A tryptophan on a loop gives this site its character: a broad, flat aromatic surface with charged residues close on either side. It belongs to 8-oxo-dGTP diphosphatase from Actinomycetes, an enzyme that clears an oxidized nucleotide before it can be built into DNA. The binder is a 91-residue helical miniprotein. Structures and outcomes alike are computed from modelled interfaces; nothing here is measured in an experiment.

Target sequence: MTVHHVVAGVLVQDGRVLLGHRSPSRRWYPDVWDVVGGHVEPGEDERAALLRELREEIGVEATEVDDEPVLSVRDGDLSLTVHVVRAWRGEPRNVEPEEHDELRWISATEVRSLRLAHPSYADLVERLVGSGADAD

Starting design: MSKREEKDEFYFYEFILYIRSVATSSDKKYIKKYLETILRNVKSLRENGEFSEDIDEKLEELIDFVENGGYSDKEEFRELVEEFVRKVREE

The predicted pose of the binder on its target:
Amino acid sequence: MTVHHVVAGVLVQDGRVLLGHRSPSRRWYPDVWDVVGGHVEPGEDERAALLRELREEIGVEATEVDDEPVLSVRDGDLSLTVHVVRAWRGEPRNVEPEEHDELRWISATEVRSLRLAHPSYADLVERLVGSGADAD
Amino acid sequence: MSKREEKDEFYFYEFILYIRSVATSSDKKYIKKYLETILRNVKSLRENGEFSEDIDEKLEELIDFVENGGYSDKEEFRELVEEFVRKVREE
């Protein structure tokens, strides 16, 4: 049985985070807002996988990624690790339209109205770009 | 396994990770909202109609569990999710 490791990045800019809307045509878990990421391939380093997924899905080269994840969940042979991305080269664009039908910069106040893929994402976004986050 | 089957399998596990996150959540304020999201997605999978009878039965069990206030028994919800996972993996 293979361990399935999902890694994602949350880009932070100007009091907002970048999220992707999962395509309505996807078989598994369509029509929800999610962080950008994907699976760590066999033999691949987790950071390398994160950088690869960001290039493949939104076309950016991440240059400043927090070492500590902002969310880390392990449940059986499945895991999700989310890291904050603070700087990158390039402009985010939707490179994988079959995966996401929209990318959007989301504020802390907007996030509460969205249908999110994970229950922790609203709190995560509020911690990262809510009014208290500006003091960091 | 074909490239298409490998990609679909990875997306299935993303779905399972998201469902499991609700089962392990202690935040009652958000649990109902995310159970409603799961219900919508499970019903959408059901409407696809590409599943075996065994998979459809497990989808029905998940729908019934959520509609009957399933977040009150997180261990049972988790067990139902794991049965669903096992059935999908067998196909």

The tryptophan is W28. Around it lie the loop residues R26, R27, Y29 and P30, the strand residues H4, R22, D34, H39, D75 and L78, and a stretch from R112 to D123 that runs from helix through loop and back to helix. Helix 1 of the binder crosses the middle of this surface, with F12 and F15 against W28. Helix 2 lies along the R112 to P119 side, and R78 and R89 on helix 4 form salt bridges with D75 and D77. Each candidate below carries two substitutions and is compared with the incumbent, the best design so far. At the outset, that is the starting design.

F15L and L17M both fall on helix 1. In the incumbent, F15 lies against the target's W28 and Y29, while L17 covers L78 and S79. The candidate ranks worse, and the incumbent stays. The model finds no reliable placement for it, so new contacts cannot be read. One plausible factor is the loss of an aromatic ring beside two aromatic target residues, though L17M changes at the same time.

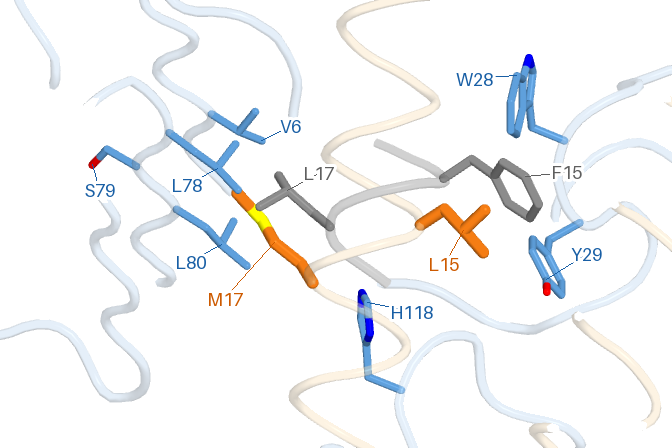
F15L and L17M on helix 1, with the old side chains gray, the new ones orange and target residues including W28, Y29, L78 and S79 blue. In every panel, a dashed line is a polar contact in that particular model; a bond that most other predictions lack is treated as absent in the text.

E14V and K33V put valine at two polar positions. E14, on helix 1, forms salt bridges with R22 and R26 of the target; K33, on helix 2, uses its side chain to hydrogen-bond the backbone of R112 and L114. Together the substitutions are predicted to impair binding, and the incumbent is kept. No dependable pose emerges. Valine can neither pair with an arginine nor make a side-chain hydrogen bond, which probably matters here.

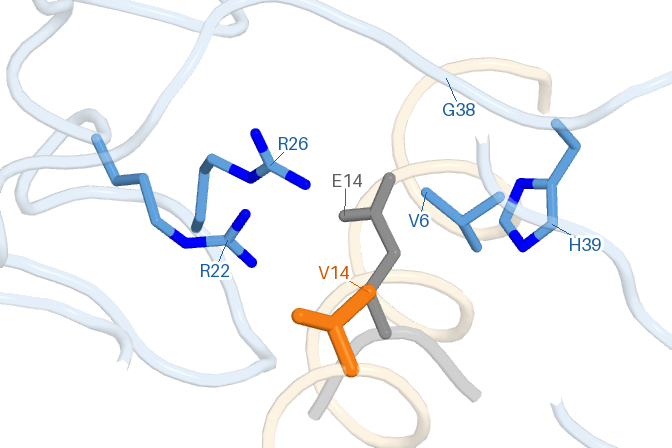
E14V laid onto the earlier design's pose, with R22, R26 and H39 of the target.

E14S and F15R alter neighbors on helix 1. E14 holds its salt bridges with R22 and R26, and F15 sits on W28 and Y29. This candidate is predicted to be damaging, so the incumbent carries on. Its binding position is unresolved. Serine has no charge to offer the two arginines, and F15R brings another positive charge into a region that already holds several; either could contribute.

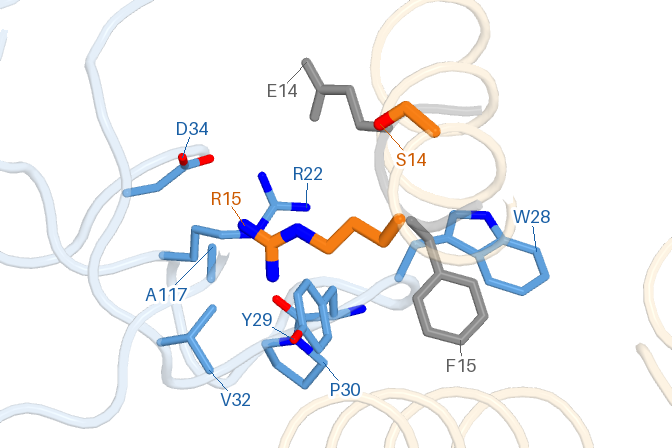
E14S and F15R laid onto the earlier design's pose, near R22, W28 and Y29 of the target.

Y11M and Y18V each remove a tyrosine from helix 1. Y11 touches R26, W28 and E99 and hydrogen-bonds E99. Y18 lies against Y29, D34, A117 and H118, with a hydrogen bond to D34. The pair ranks worse than the incumbent, which remains in place. The new side chains have no trustworthy modelled contacts. Both replacements lack a hydroxyl group, so the hydrogen bonds to the two target acids cannot be kept in the same form.

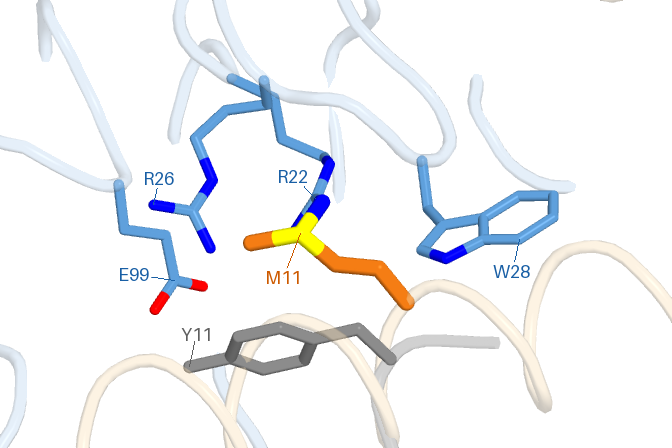
Y11M on helix 1, with R22, R26, W28 and E99 of the target.

Y18H and R40K are milder in character. Y18 has the contacts just described. R40, on helix 2, forms a salt bridge with the target's D31 and also rests against R115, a residue of like charge. Binding is predicted to be impaired, and neither substitution is carried forward. The pose is again uncertain. R40K keeps the positive charge, so charge alone does not account for the result; the smaller ring of histidine may fill the Y18 site less well.

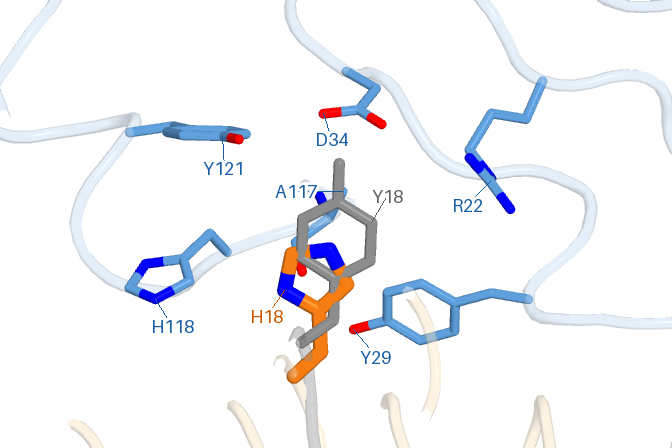
Y18H on helix 1, with Y29, D34, A117 and H118 of the target.

E9Q and R20F sit towards opposite ends of helix 1. E9 has no steady contact with the target, whereas R20 lies against D75 and forms a salt bridge with it. The candidate ranks worse, leaving the incumbent unchanged. Where the new side chains would settle is unclear. Phenylalanine cannot replace a positive charge beside an acid, which is the likelier source of trouble, although E9Q is not tested separately.

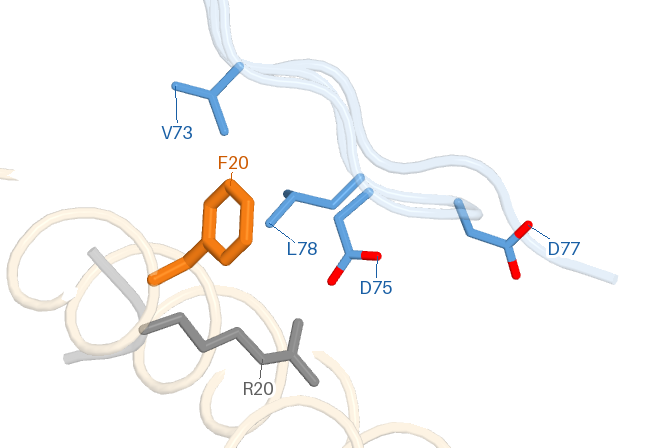
R20F on helix 1, with D75, D77 and L78 of the target.

F15T and R40M touch both main helices. F15 covers W28 and Y29; R40 pairs with D31 and lies along R115. The outcome is a predicted loss of binding, and the incumbent holds its place. The model offers no firm pose. Threonine is much smaller than phenylalanine and has no ring, while methionine has no charge for D31, so both changes could plausibly cost something.

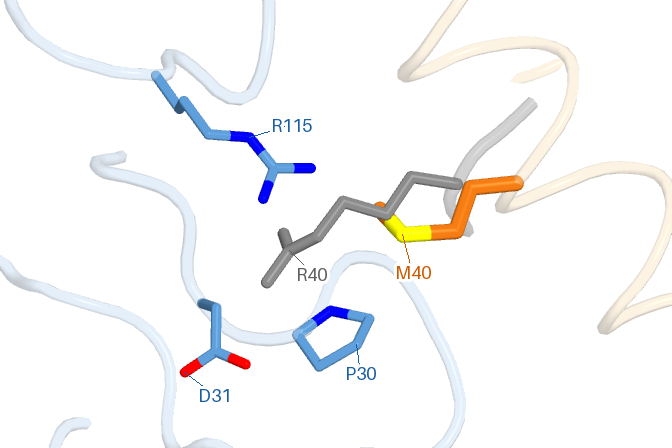
R40M on helix 2, with P30, D31 and R115 of the target.

E9I and Y34F pair a position with no steady target contact with a buried-looking one. Y34, on helix 2, rests on L116, H118 and P119. Together they are predicted to be damaging, and the design goes forward without them. The modelled placement is not reliable. Y34F keeps the ring and loses only the hydroxyl, while E9I swaps a charge for a greasy side chain; the contacts do not show which matters.

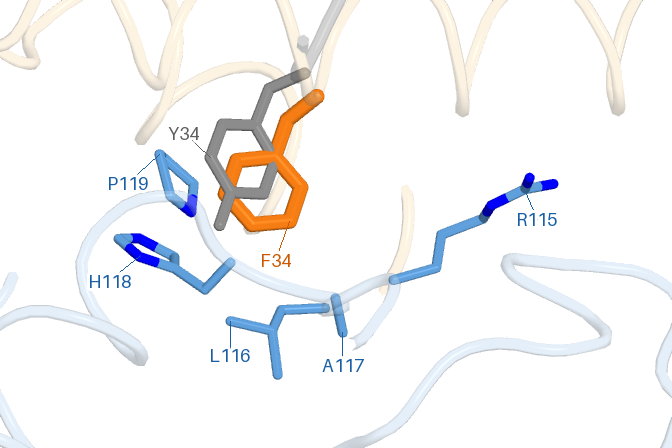
Y34F on helix 2, with L116, A117, H118 and P119 of the target.

F10E and I16V are both on helix 1. F10 lies against two target histidines, H4 and H39, and I16 against L78. This candidate ranks far better and becomes the new incumbent, carrying both substitutions. E10 still touches H39, and its backbone now hydrogen-bonds that residue; V16 keeps its contact with L78. Elsewhere, E14 gains a hydrogen bond to H39 and Y18 one to Y121, while S25 meets P119. There are losses too, including D8's backbone hydrogen bond to W28. An acidic side chain may suit the polar histidine surface better than phenylalanine, but the two substitutions arrive together and neither can claim the gain.

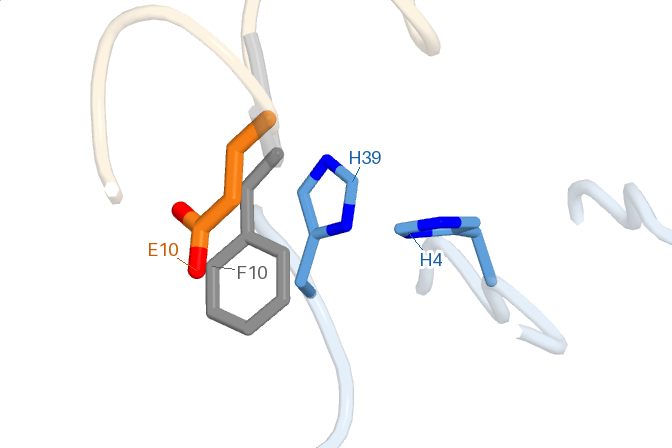
F10E on helix 1, with H4 and H39 of the target.

L17M and K33N are now tried on the improved background. L17 covers L78, S79 and L80, and K33 makes only marginal contact with the stretch from R112 to R115. The result is far worse, and the incumbent stays. M17 shifts to V6 and L80, giving up L78 and S79, and N33 has no steady target contact. E14 also loses its hydrogen bond to H39, and K29 and Y30 lose contact with R112. Asparagine is shorter and uncharged, which may explain the lost reach at position 33.

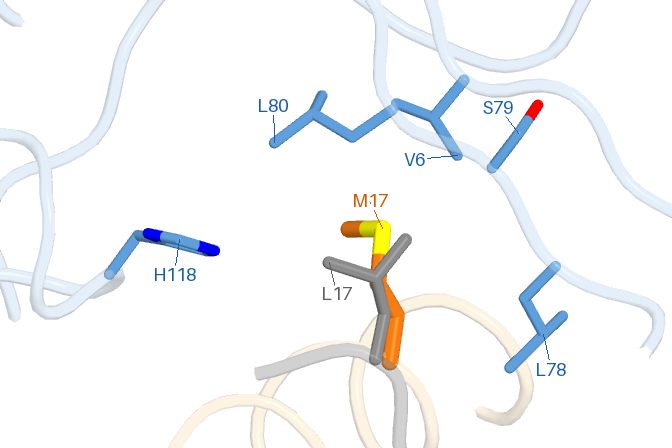
L17M on helix 1, with V6, L78, S79 and L80 of the target.

S25W and N41E add bulk at one site and charge at another. S25, in the loop between helices 1 and 2, touches P119. N41, on helix 2, rests on Y29 and hydrogen-bonds the backbone of P30 through its side chain. The candidate is predicted to impair binding severely and is set aside. No clear pose is available. Tryptophan is far larger than serine and may not fit the space beside P119, but the share due to N41E is unknown.

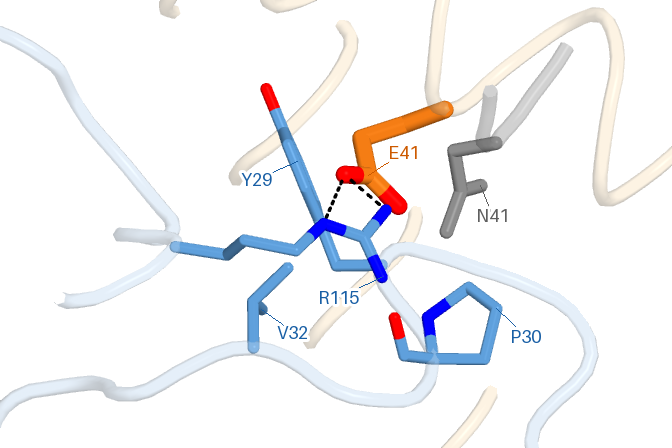
N41E on helix 2, with Y29, P30 and R115 of the target.

Y11I and L45F both concern the surroundings of W28. Y11 touches R26, W28 and E99 and hydrogen-bonds E99; L45, on helix 2, lies against W28. The pair ranks far worse, so the incumbent keeps both original residues. Its pose cannot be trusted. Isoleucine has neither a ring nor a hydroxyl, so it cannot replace what tyrosine gives at position 11. Whether the larger ring at position 45 also hurts is left open.

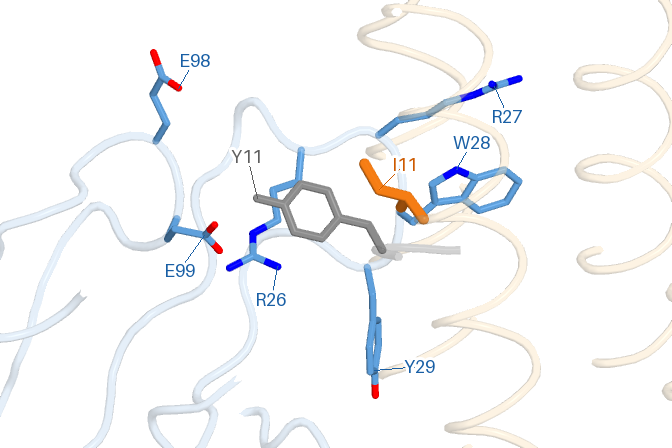
Y11I laid onto the earlier design's pose, with R26, W28 and E99 of the target.

Y30M and K33Q lie one turn apart on helix 2. Y30 touches R112, L116, P119 and A122, and its side chain hydrogen-bonds the backbone of L114 and L116; K33 has its marginal contact nearby. Together they are predicted to be strongly damaging, and the incumbent is retained. M30 keeps only P119, and Q33 has no steady contact. E14 loses its hydrogen bond to H39 and ends up near D34, a like charge. Methionine's lack of a hydroxyl fits the loss of the hydrogen bonds at position 30.

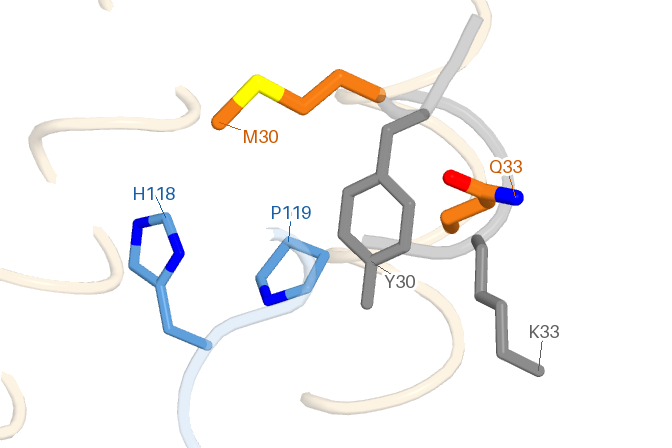
Y30M and K33Q, with the old binder laid onto the new pose, near H118 and P119 of the target.

E9D and Y13Q are on helix 1. E9 now brushes H4, and Y13 lies against H4 and L78. This candidate ranks better, a plain gain rather than a large one, and becomes the incumbent with both substitutions added to F10E and I16V. D9 still brushes H4, and Q13 still meets H4 and L78. R20 regains contact with D75, while N41 loses its hydrogen bond to the backbone of P30. With the direct contacts nearly unchanged, the cause is not evident, and the two substitutions cannot be separated.

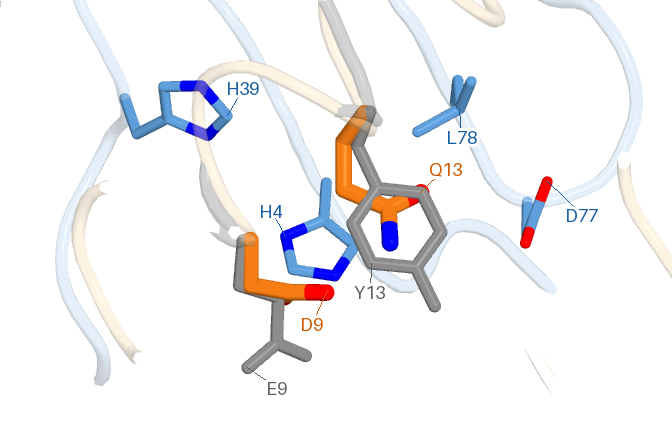
E9D and Y13Q on helix 1, with H4, H39 and L78 of the target.

K7E and Y71V lie far apart in the sequence. K7, on helix 1, forms a salt bridge with the target's E99. Y71, in a loop, has no steady target contact. The candidate ranks far worse, and the incumbent is unchanged. There is no reliable pose to inspect. K7E sets an acid where a base had faced an acid, so repulsion is a reasonable explanation, with Y71V as an untested partner.

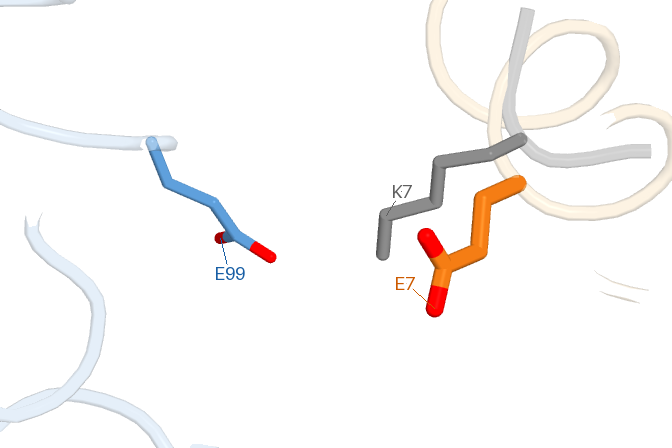
K7E on helix 1, with E99 of the target.

Q13Y and Y18H are a reversal and a repeat: one restores the starting tyrosine, the other returns histidine to position 18. Q13 touches H4 and L78; Y18 contacts Y29, D34, A117 and H118 and hydrogen-bonds D34 and Y121. Binding is predicted to be strongly impaired, and both residues stay as they are in the incumbent. The pose is unsettled. Histidine again offers a smaller ring than tyrosine, but the reversal at position 13 may contribute as well.

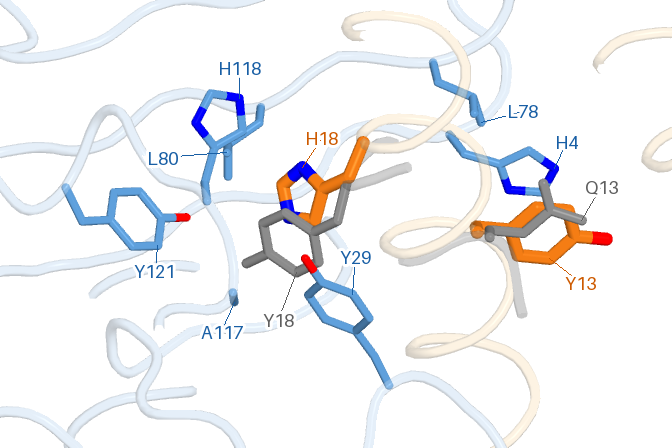
Q13Y and Y18H on helix 1, with H4, Y29, L78, H118 and Y121 of the target.

L17I and R89Y affect helix 1 and helix 4. L17 covers L78, S79 and L80, and R89 forms a salt bridge with D77. The outcome is far worse than the incumbent, which is kept. I17 meets V6, L78 and L80 but loses S79; Y89 has no steady target contact. The hydrogen bonds from E10 and E14 to H39 go, as does D27's salt bridge with R112, though Q13 gains a hydrogen bond to H39. Tyrosine carries no positive charge, which fits the lost pairing with D77.

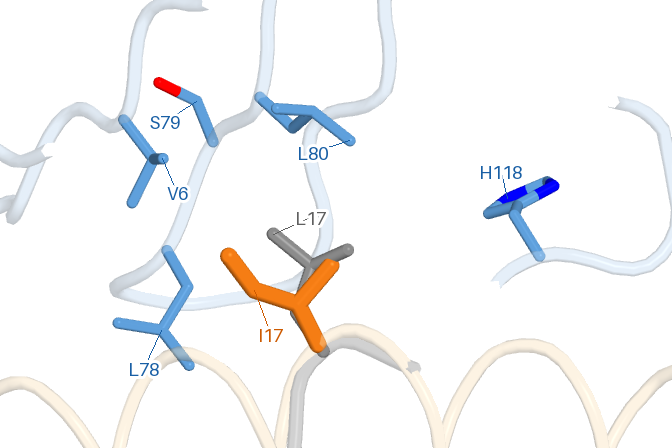
L17I on helix 1, with V6, L78, S79 and L80 of the target.

R20I and Y34V replace a charged residue on helix 1 and an aromatic one on helix 2. R20 contacts D75, hydrogen-bonds its backbone and forms a salt bridge with D77. Y34 touches A117, H118 and P119 and hydrogen-bonds both Y29 and the backbone of A117. The candidate is predicted to be highly damaging, and the incumbent stands. I20 keeps contact with D75 alone, and V34 with H118 and P119. Neither new side chain can form the polar bonds of the old one, a likely part of the loss.

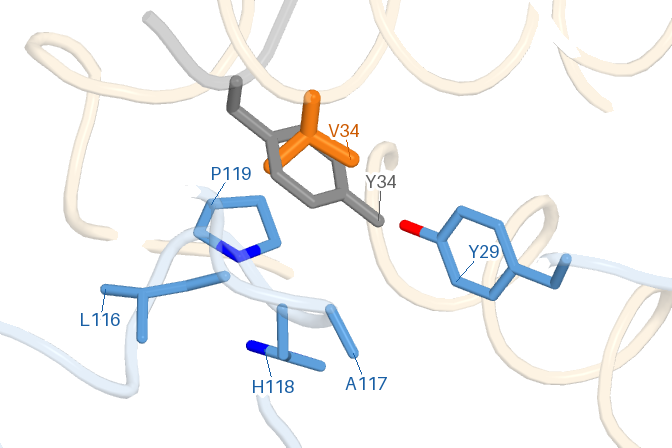
Y34V on helix 2, with Y29, A117, H118 and P119 of the target.

The best design overall is therefore the incumbent carrying E9D, F10E, Y13Q and I16V. It ranks far better than the starting design, and its modelled interface is well defined.

Final design: MSKREEKDDEYFQEFVLYIRSVATSSDKKYIKKYLETILRNVKSLRENGEFSEDIDEKLEELIDFVENGGYSDKEEFRELVEEFVRKVREE

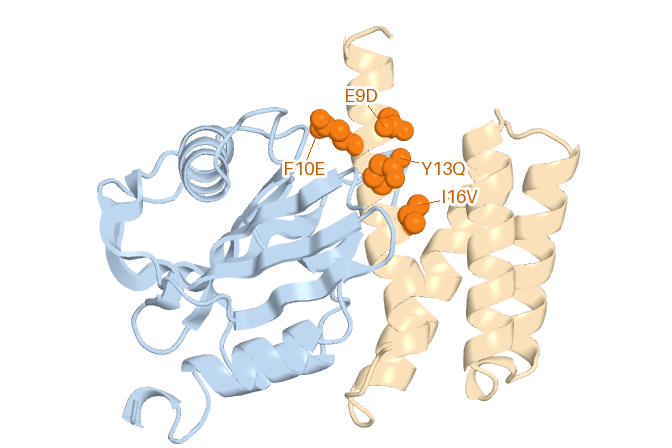
The whole final complex, with the target pale blue, the binder pale orange and the side chains that differ from the start shown as orange spheres.

What this target wants, as far as the predictions go, is a mixed surface rather than a uniformly greasy one. Around W28 and Y29 they favor an aromatic residue at position 15: leucine, arginine and threonine all appear in candidates that rank worse. They also favor tyrosine at 11 and 18, where a ring and a hydroxyl serve together, and at 30 and 34, which meet the R112 to P119 side. Every alternative tried at these positions loses, though always with a partner substitution.

Charge should answer charge. The predictions favor a base at position 7 facing E99, an acid at 14 facing R22 and R26, and arginine at 20 and 89 near D75 and D77. Greasy replacements at 14 and 20, and an acid at 7, are best avoided. Arginine at 40 and lysine at 33 are also the safer choices, but their roles are less certain, since R40K loses despite keeping its charge and K33 makes only modest contacts.

Beside L78, S79 and L80, leucine at position 17 is favored over methionine and isoleucine, so the shape of a greasy side chain may count as well as its polarity. Near H4, H39 and L78, the favored set is aspartate at 9, glutamate at 10, glutamine at 13 and valine at 16. These came in pairs, so their separate worth remains open. The broader lesson is to keep the aromatic and charged contacts that already match the target, and to test single substitutions where pairs leave the cause unclear.